The site on 4-carboxymuconolactone decarboxylase from Alphaproteobacteria poses a problem of mixed chemistry. Its largely helical surface combines methionine, phenylalanine and other oily side chains with lysines, glutamates and small polar groups. A binder that covers it must make up for the water it strips from the polar ones.

The target sequence is MAELDDKQESGIAFITGVMGEKFGDAFRASAQADGFSSDITRMAAGWAFHDAWQHPGIGRKEKSIAIISALIASRQALELKNHVKIGIANGLTVKELEGILVQLTPYVGFPCIASAQTAVIEAMREAGISPDGLETSEERGLL

The starting design, a 63-residue minibinder, is SEQEEMEEIKEQFEEWAKERGLDINSLSPKDFGDNLIDFIEEEGLPDPAAIILYFLVNYLGLI

Co-folded model of the target and the binder:
Amino acid sequence: MAELDDKQESGIAFITGVMGEKFGDAFRASAQADGFSSDITRMAAGWAFHDAWQHPGIGRKEKSIAIISALIASRQALELKNHVKIGIANGLTVKELEGILVQLTPYVGFPCIASAQTAVIEAMREAGISPDGLETSEERGLL
Amino acid sequence: SEQEEMEEIKEQFEEWAKERGLDINSLSPKDFGDNLIDFIEEEGLPDPAAIILYFLVNYLGLI
Repeated sequence: MAELDDKQESGIAFITGVMGEKFGDAFRASAQADGFSSDITRMAAGWAFHDAWQHPGIGRKEKSIAIISALIASRQALELKNHVKIGIANGLTVKELEGILVQLTPYVGFPCIASAQTAVIEAMREAGISPDGLETSEERGLL
Repeated sequence: SEQEEMEEIKEQFEEWAKERGLDINSLSPKDFGDNLIDFIEEEGLPDPAAIILYFLVNYLGLI
């Protein structure tokens, strides 16, 4: 069973916080096993979940903004929904999500933003943000 | 092939979740994680590491 280094332990704690204890325990077991996928799992822990997600250059909220913007531009709707949910957990507000969409419109174009709006609204509702707790599309003039 | 195998596992997970009233595309990250592990364990699937990595890349976009 492979011994995990400090970066890998930190990365596992990160993904456990995002995906829950069941996932975190299975991810740890995969990282400690011997096999092809175990090397990739250890790389995910140390590089993605530690080196990138915990890099001190920008905070978790700013990292989420960067990822969300990239996913909007590449039209990856499923991944976008997941990262909007993560972004909310990292402190993004409805107003800030609207601001991202507005700022990106002249750079990615209206068709791309129309697709992104649907995914963002669905992600907010799936994250437990009630439509009654949000301004309506009519009140905002965007939706 | 391995890609075909993973696509089949993805379809099986979607069906497993649907039988339980769940749409995996609408789950929170924690609920997705809980249900994915329950699915792997209940179905006795081999190579959980490969399945977990597949979903991290192709469904969650976390790596």

All structures and effects described here come from a structural model and remain unverified by experiment. Each mutant is made from the baseline, the best design so far, and replaces it only by improving on it.

## Mutant 1: N25D and V57K

The binder's loop residue N25 rests against target L78 and makes a backbone hydrogen bond to K81. Binder V57, in helix 3, only grazes target E79. Are N25D and V57K predicted to weaken or strengthen binding?

They strengthen predicted binding, and both enter the baseline. D25 makes a backbone hydrogen bond to target K85, while K57 still only grazes E79. Each new charge lies near an opposite one, which may help, but neither mutation can be credited separately.

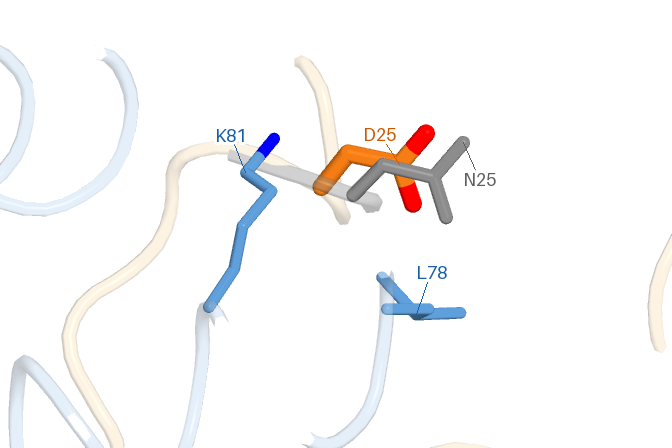
N25D beside target L78 and K81, with the old side chain gray, the new one orange and the target's residues blue. Only one of the repeated predictions is pictured each time, with dashes for its possible hydrogen bonds; the description keeps to bonds found in a majority of the models.

## Mutant 2: D25E and I37G

Binder D25 has its backbone hydrogen bond to target K85, and binder I37, in helix 2, lies against target K22, F23 and A26. Is the D25E/I37G mutant predicted to be a stronger binder?

No, it is predicted to be far weaker, and cannot be placed reliably on the target. Glycine removes a hydrophobic side chain and tends to destabilize helices, making I37G the likelier cause, though D25E may contribute.

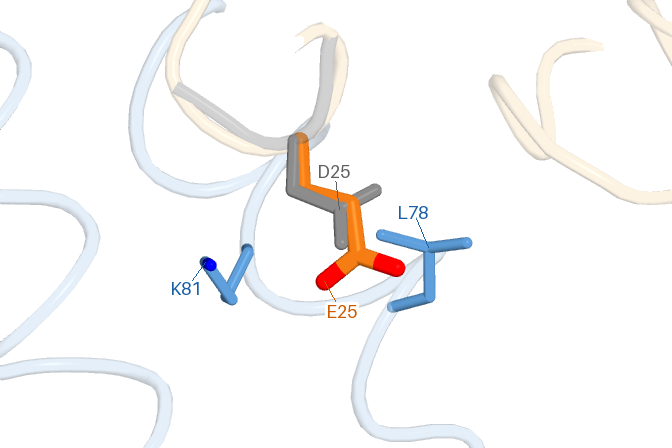
D25E near target L78 and K81, with the mutant laid onto the earlier design's pose.

## Mutant 3: D34N and D47S

Binder D34, in helix 2, leans on target K22, while the binder's loop residue D47 just brushes target S37. Do D34N and D47S weaken the modelled interaction?

Yes, they weaken it. N34 only skims target M19 and K22, S47 finds no lasting partner, and binder D25 loses its hydrogen bond. Removing a negative charge beside K22 is a plausible cause.

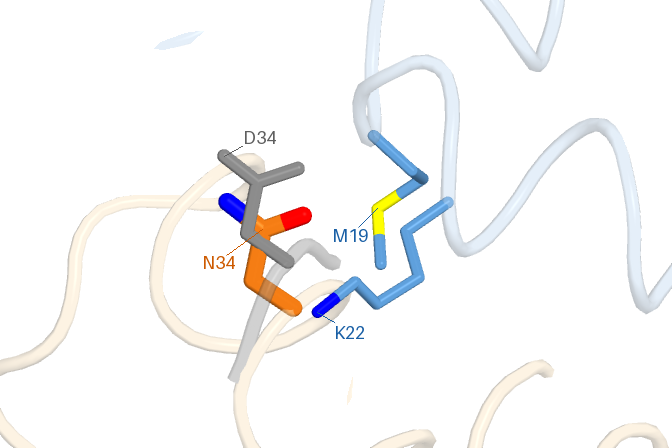
D34N with target M19 and K22.

## Mutant 4: L53M and L60E

In the binder's helix 3, L53 sits against target S37, I40 and T41. Binder L60 touches target M19 and makes a backbone hydrogen bond to H83. Is the prediction for L53M/L60E better, worse or a tie?

Much worse. M53 trades target S37 for A44, and E60 keeps M19 but loses the H83 bond. Other contacts rearrange, with both gains and losses. Placing a carboxylate against oily methionine is probably costly, although L53M may share the blame.

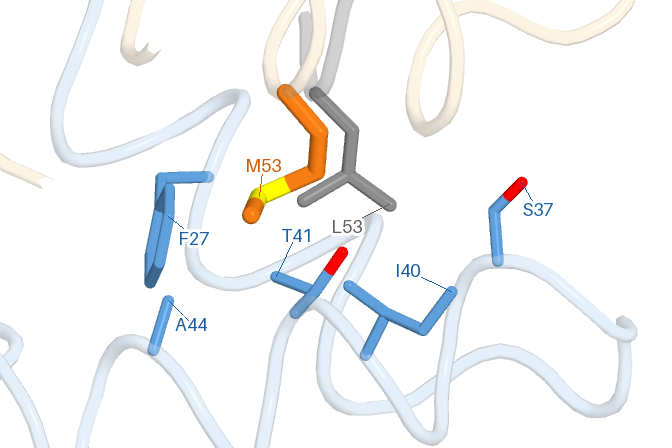
L53M among target F27, S37, I40, T41 and A44.

## Mutant 5: F32I and L36I

In the binder's helix 2, F32 and L36 make only glancing contact with target M19 and F23, respectively. Should F32I and L36I weaken or strengthen predicted binding?

They weaken it. Binder I36 and L60 now press on target F23, and I32 still just reaches M19, but binder S26 loses its packing against target E126 and binder L27 its hydrogen bond to K85. Two beta-branched side chains may disturb the helix and the loop before it.

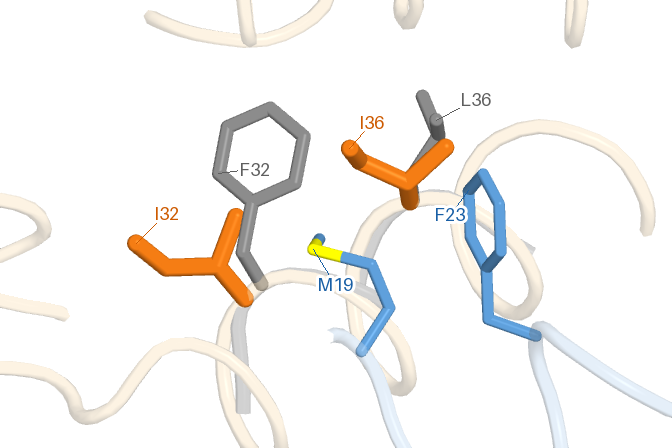
F32I and L36I near target M19 and F23, with the old binder laid onto the new pose.

## Mutant 6: I37Q

Binder I37 covers target K22, F23 and A26. Is the I37Q mutant expected to bind more strongly?

No, its predicted binding is far weaker. Q37 keeps K22 and A26 but loses F23. This single mutation shows that the position matters, probably because a polar amide cannot replace isoleucine's hydrocarbon against the aromatic ring.

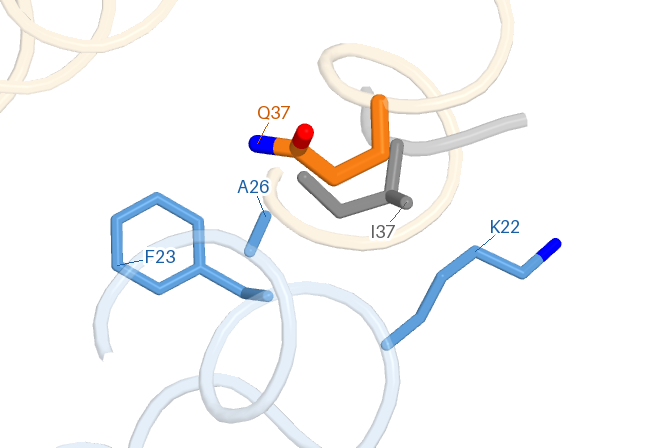
I37Q with target K22, F23 and A26.

## Mutant 7: L56F

Binder L56, in helix 3, nestles among three target phenylalanines, F23, F27 and F49. Does L56F weaken the predicted interaction?

Yes, severely, and no dependable binding arrangement emerges. Although aromatic neighbors can favor another ring, this pocket probably lacks room for one so large and rigid.

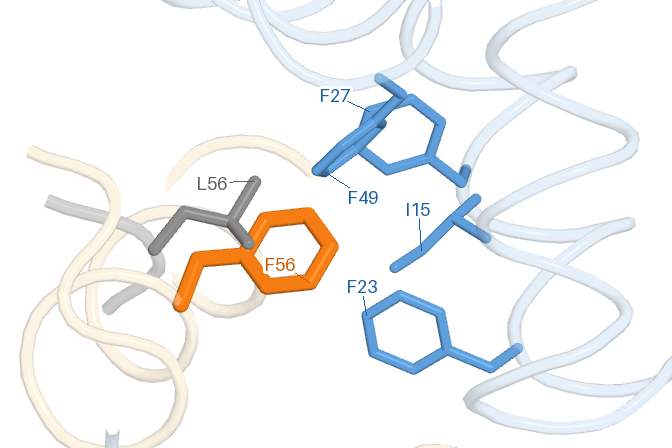
L56F among target I15, F23, F27 and F49.

## Mutant 8: F32Q

Binder F32 has only slight contact with target M19. Does F32Q come out better, worse or level in the prediction?

Worse. Q32 grazes target N82 instead, and binder L56 and L62 gain contacts with target I15 and W53. These changes do not explain the decline. Since both mutants that replace F32 fare worse, its ring may support the binder's own fold.

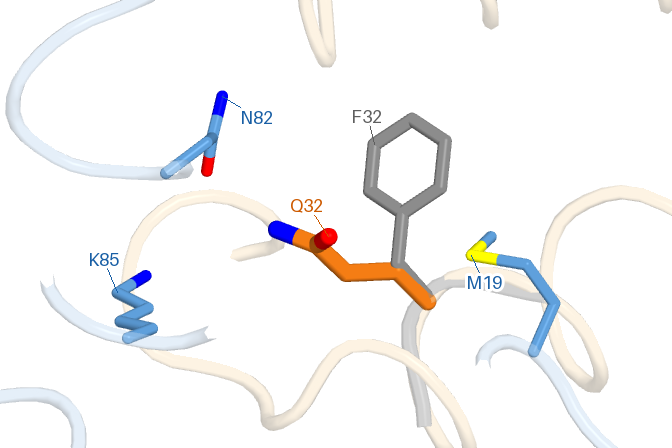
F32Q near target M19, N82 and K85.

## Mutant 9: G33D and G61N

Binder G33, in helix 2, lightly touches target M19 and F23. Binder G61, in the terminal loop, hydrogen-bonds through the backbone to target H83. Do G33D and G61N weaken or strengthen modelled binding?

They weaken it greatly, leaving the binder's placement uncertain. Aspartate would bring charge to an oily patch, while position 61 may need glycine's small size or backbone freedom. Either could account for the result.

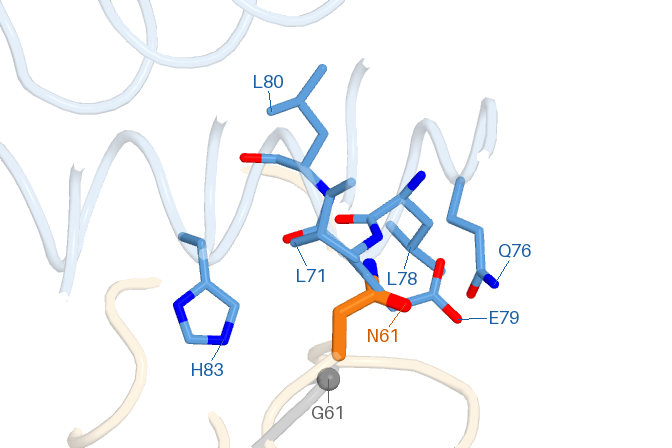
G61N near target L71, Q76, L78, E79, L80 and H83, with the mutant laid onto the earlier design's pose.

## Mutant 10: K30W and A49Q

Binder K30, in helix 2, contacts target M19, and binder A49, in helix 3, contacts target S30. Is K30W/A49Q a stronger binder in the model?

No, it is predicted to be weaker. W30 spreads over target G17, M19 and G20 and adds a backbone hydrogen bond to V18, while Q49 keeps its neighbor. However, binder L56 and L62 both leave target F49, so gains at the edge may come at the center's expense.

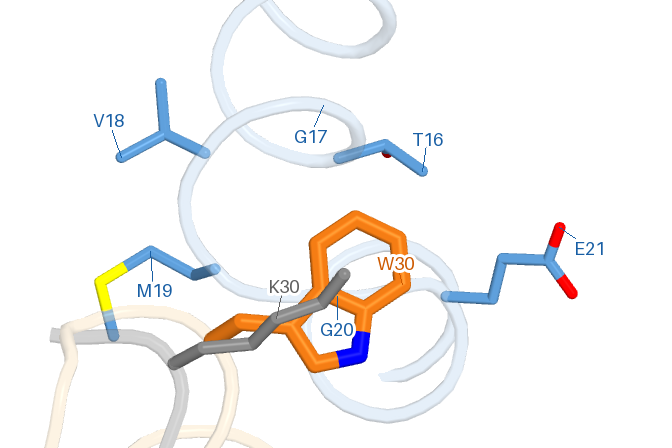
K30W beside target T16, G17, V18, M19, G20 and E21.

## Mutant 11: I37L and D47E

Binder I37 meets target K22, F23 and A26, and binder D47 is marginally in touch with target S37. Are I37L and D47E expected to weaken the interaction?

Yes, the modelled interaction weakens. L37 keeps all three partners, and E47 has no persistent one. Binder I63 gains target A48, but binder D34 loses K22. Isoleucine's exact shape may matter, though the effect of D47E cannot be separated out.

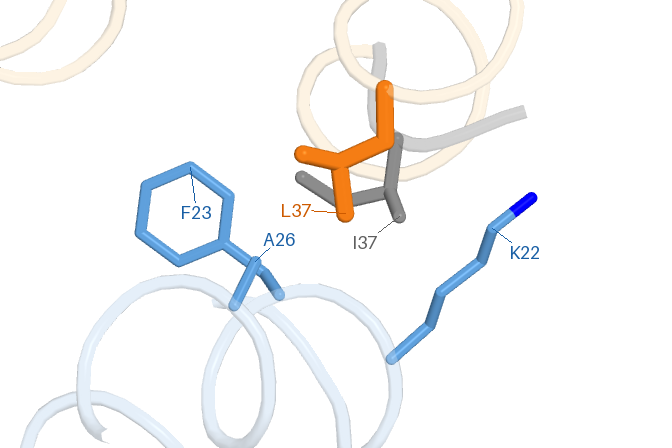
I37L with target K22, F23 and A26.

## Mutant 12: K30H and L53Q

Binder K30 rests on target M19, and binder L53 on target S37, I40 and T41. Is K30H/L53Q predicted to be better, worse or about the same?

Worse, despite new hydrogen bonds. H30 bonds backbone to backbone with target V18, and Q53 bonds to target T41 and the S37 backbone. Meanwhile, binder L27 loses its bond to K85, and binder D25 sits near the like-charged target E126. The new bonds may not repay these costs or the burial of an amide against I40.

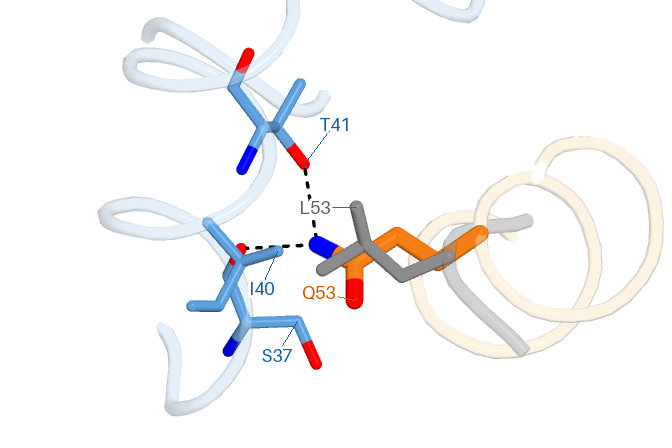
L53Q with target S37, I40 and T41.

## Mutant 13: K30Q and L60Q

Binder K30 and L60 both touch target M19, and L60 also has its backbone bond to H83. Do K30Q and L60Q weaken or strengthen computed binding?

They weaken it. Q30 hydrogen-bonds to the target's G17 backbone, and binder K57 forms a salt bridge with E79. But the bonds from binder positions 60 and 27 disappear, and binder D25 again approaches E126. Both polar replacements at 60 lose the H83 bond, suggesting that leucine helps seat this end of the helix.

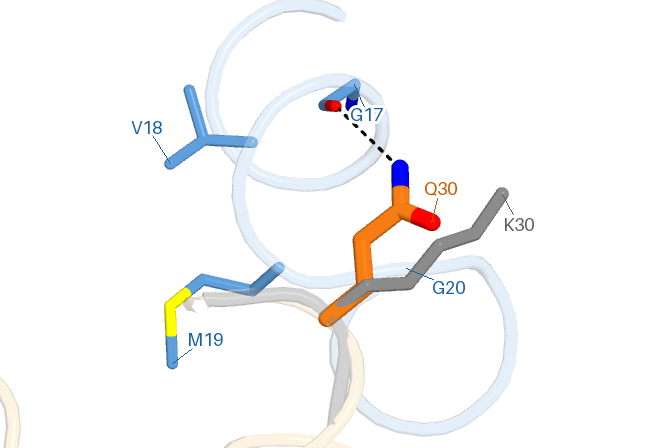
K30Q beside target G17, V18, M19 and G20, with the old binder laid onto the new pose.

## Mutant 14: S28M and I52Q

The binder's loop residue S28 has no regular partner on the target, while binder I52, in helix 3, lies on target F23 and A26. Is S28M/I52Q predicted to be a stronger binder?

Yes, it is stronger in the model, and both mutations join the baseline. M28 reaches target K85 and A127. Q52 retains both old neighbors, adds target F27 and hydrogen-bonds to target S30. Added packing and a well-placed amide probably outweigh a few losses elsewhere, though their shares are unknown.

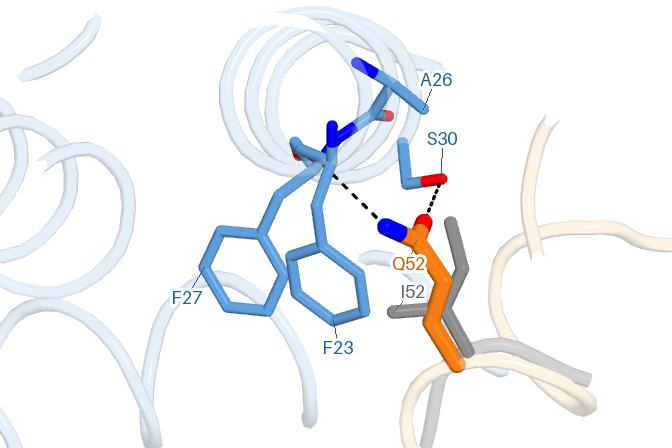
I52Q with target F23, A26, F27 and S30.

## Mutant 15: Q52E and G61V

Binder Q52 touches target F23, A26 and F27 and bonds to S30, while binder G61 has its backbone bond to target H83. Do Q52E and G61V weaken the predicted interaction?

Yes, drastically, and the model settles on no reliable complex. Glutamate would put a charge beside aromatic rings, and valine could crowd or strain the loop. Both mutants that replace G61 lose their placement, but each has a second suspect.

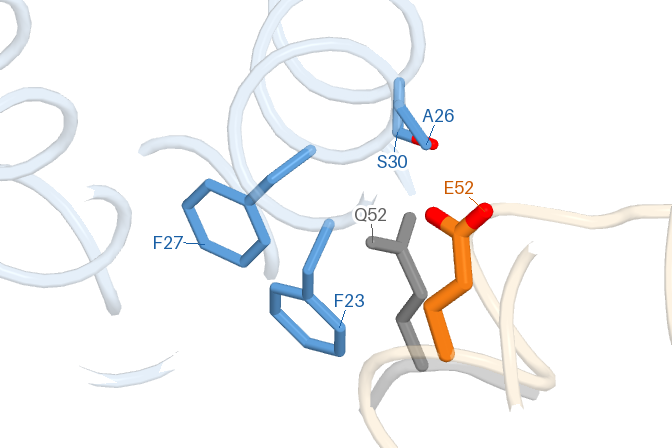
Q52E near target F23, A26, F27 and S30, with the mutant laid onto the earlier design's pose.

## Mutant 16: Y59H

Binder Y59, in helix 3, leans against target L78 and makes a backbone hydrogen bond to N82. Is the prediction for Y59H better, worse or a tie?

Better, so it becomes the baseline. H59 preserves both interactions, while binder A49 and L53 lose touch with target S30 and S37, respectively. The smaller ring may fit more easily, but the contacts do not explain the gain.

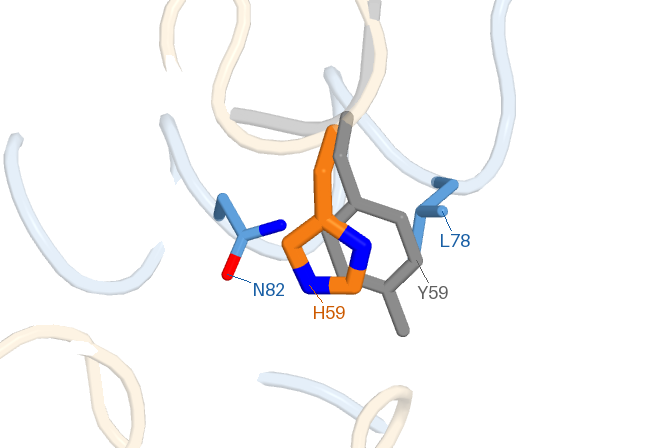
Y59H with target L78 and N82.

## What the target wants

The best design carries N25D, S28M, I52Q, V57K and Y59H. It is predicted to bind far better than the start, with a confidently modelled interface.

Its sequence is SEQEEMEEIKEQFEEWAKERGLDIDSLMPKDFGDNLIDFIEEEGLPDPAAIQLYFLKNHLGLI

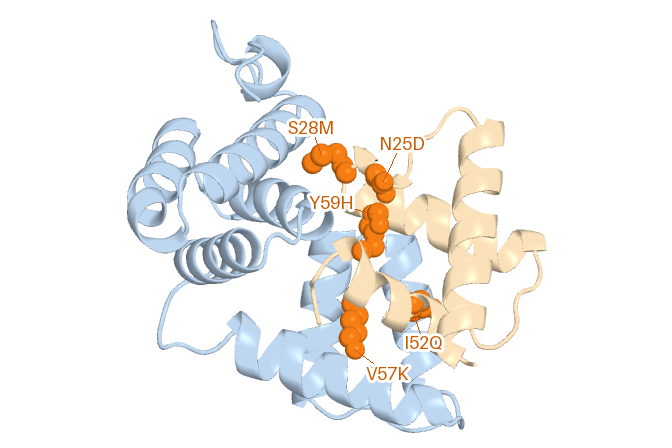
The whole final complex, with the target pale blue, the binder pale orange and the side chains that differ from the start as orange spheres.

The predictions favor a closely fitted aliphatic center. The clearest evidence is for binder I37 against target F23 and binder L56 among target F23, F27 and F49. Paired mutations also support leucine at binder 53, against target I40 and T41, and at 60, against M19. Binder L62 and I63 complete the cover over target F49.

Around this center, the model favors acidic binder residues at 34 and 38 beside target K22, a neutral amide at 52 bonding to target S30, methionine at 28 against target K85 and A127, and histidine at 59 against target L78. Backbone hydrogen bonds tie binder positions 25, 27 and 59 to 61 to target K81, K85, N82 and H83. Binder F32 appears worth keeping despite its slight contact, as, less certainly, do K30, G33 and G61.

The predictions disfavor a polar residue at binder 37, a bulky ring at 56, new charges against the oily patch, and extra edge contacts that come with a loss of existing packing or backbone bonds.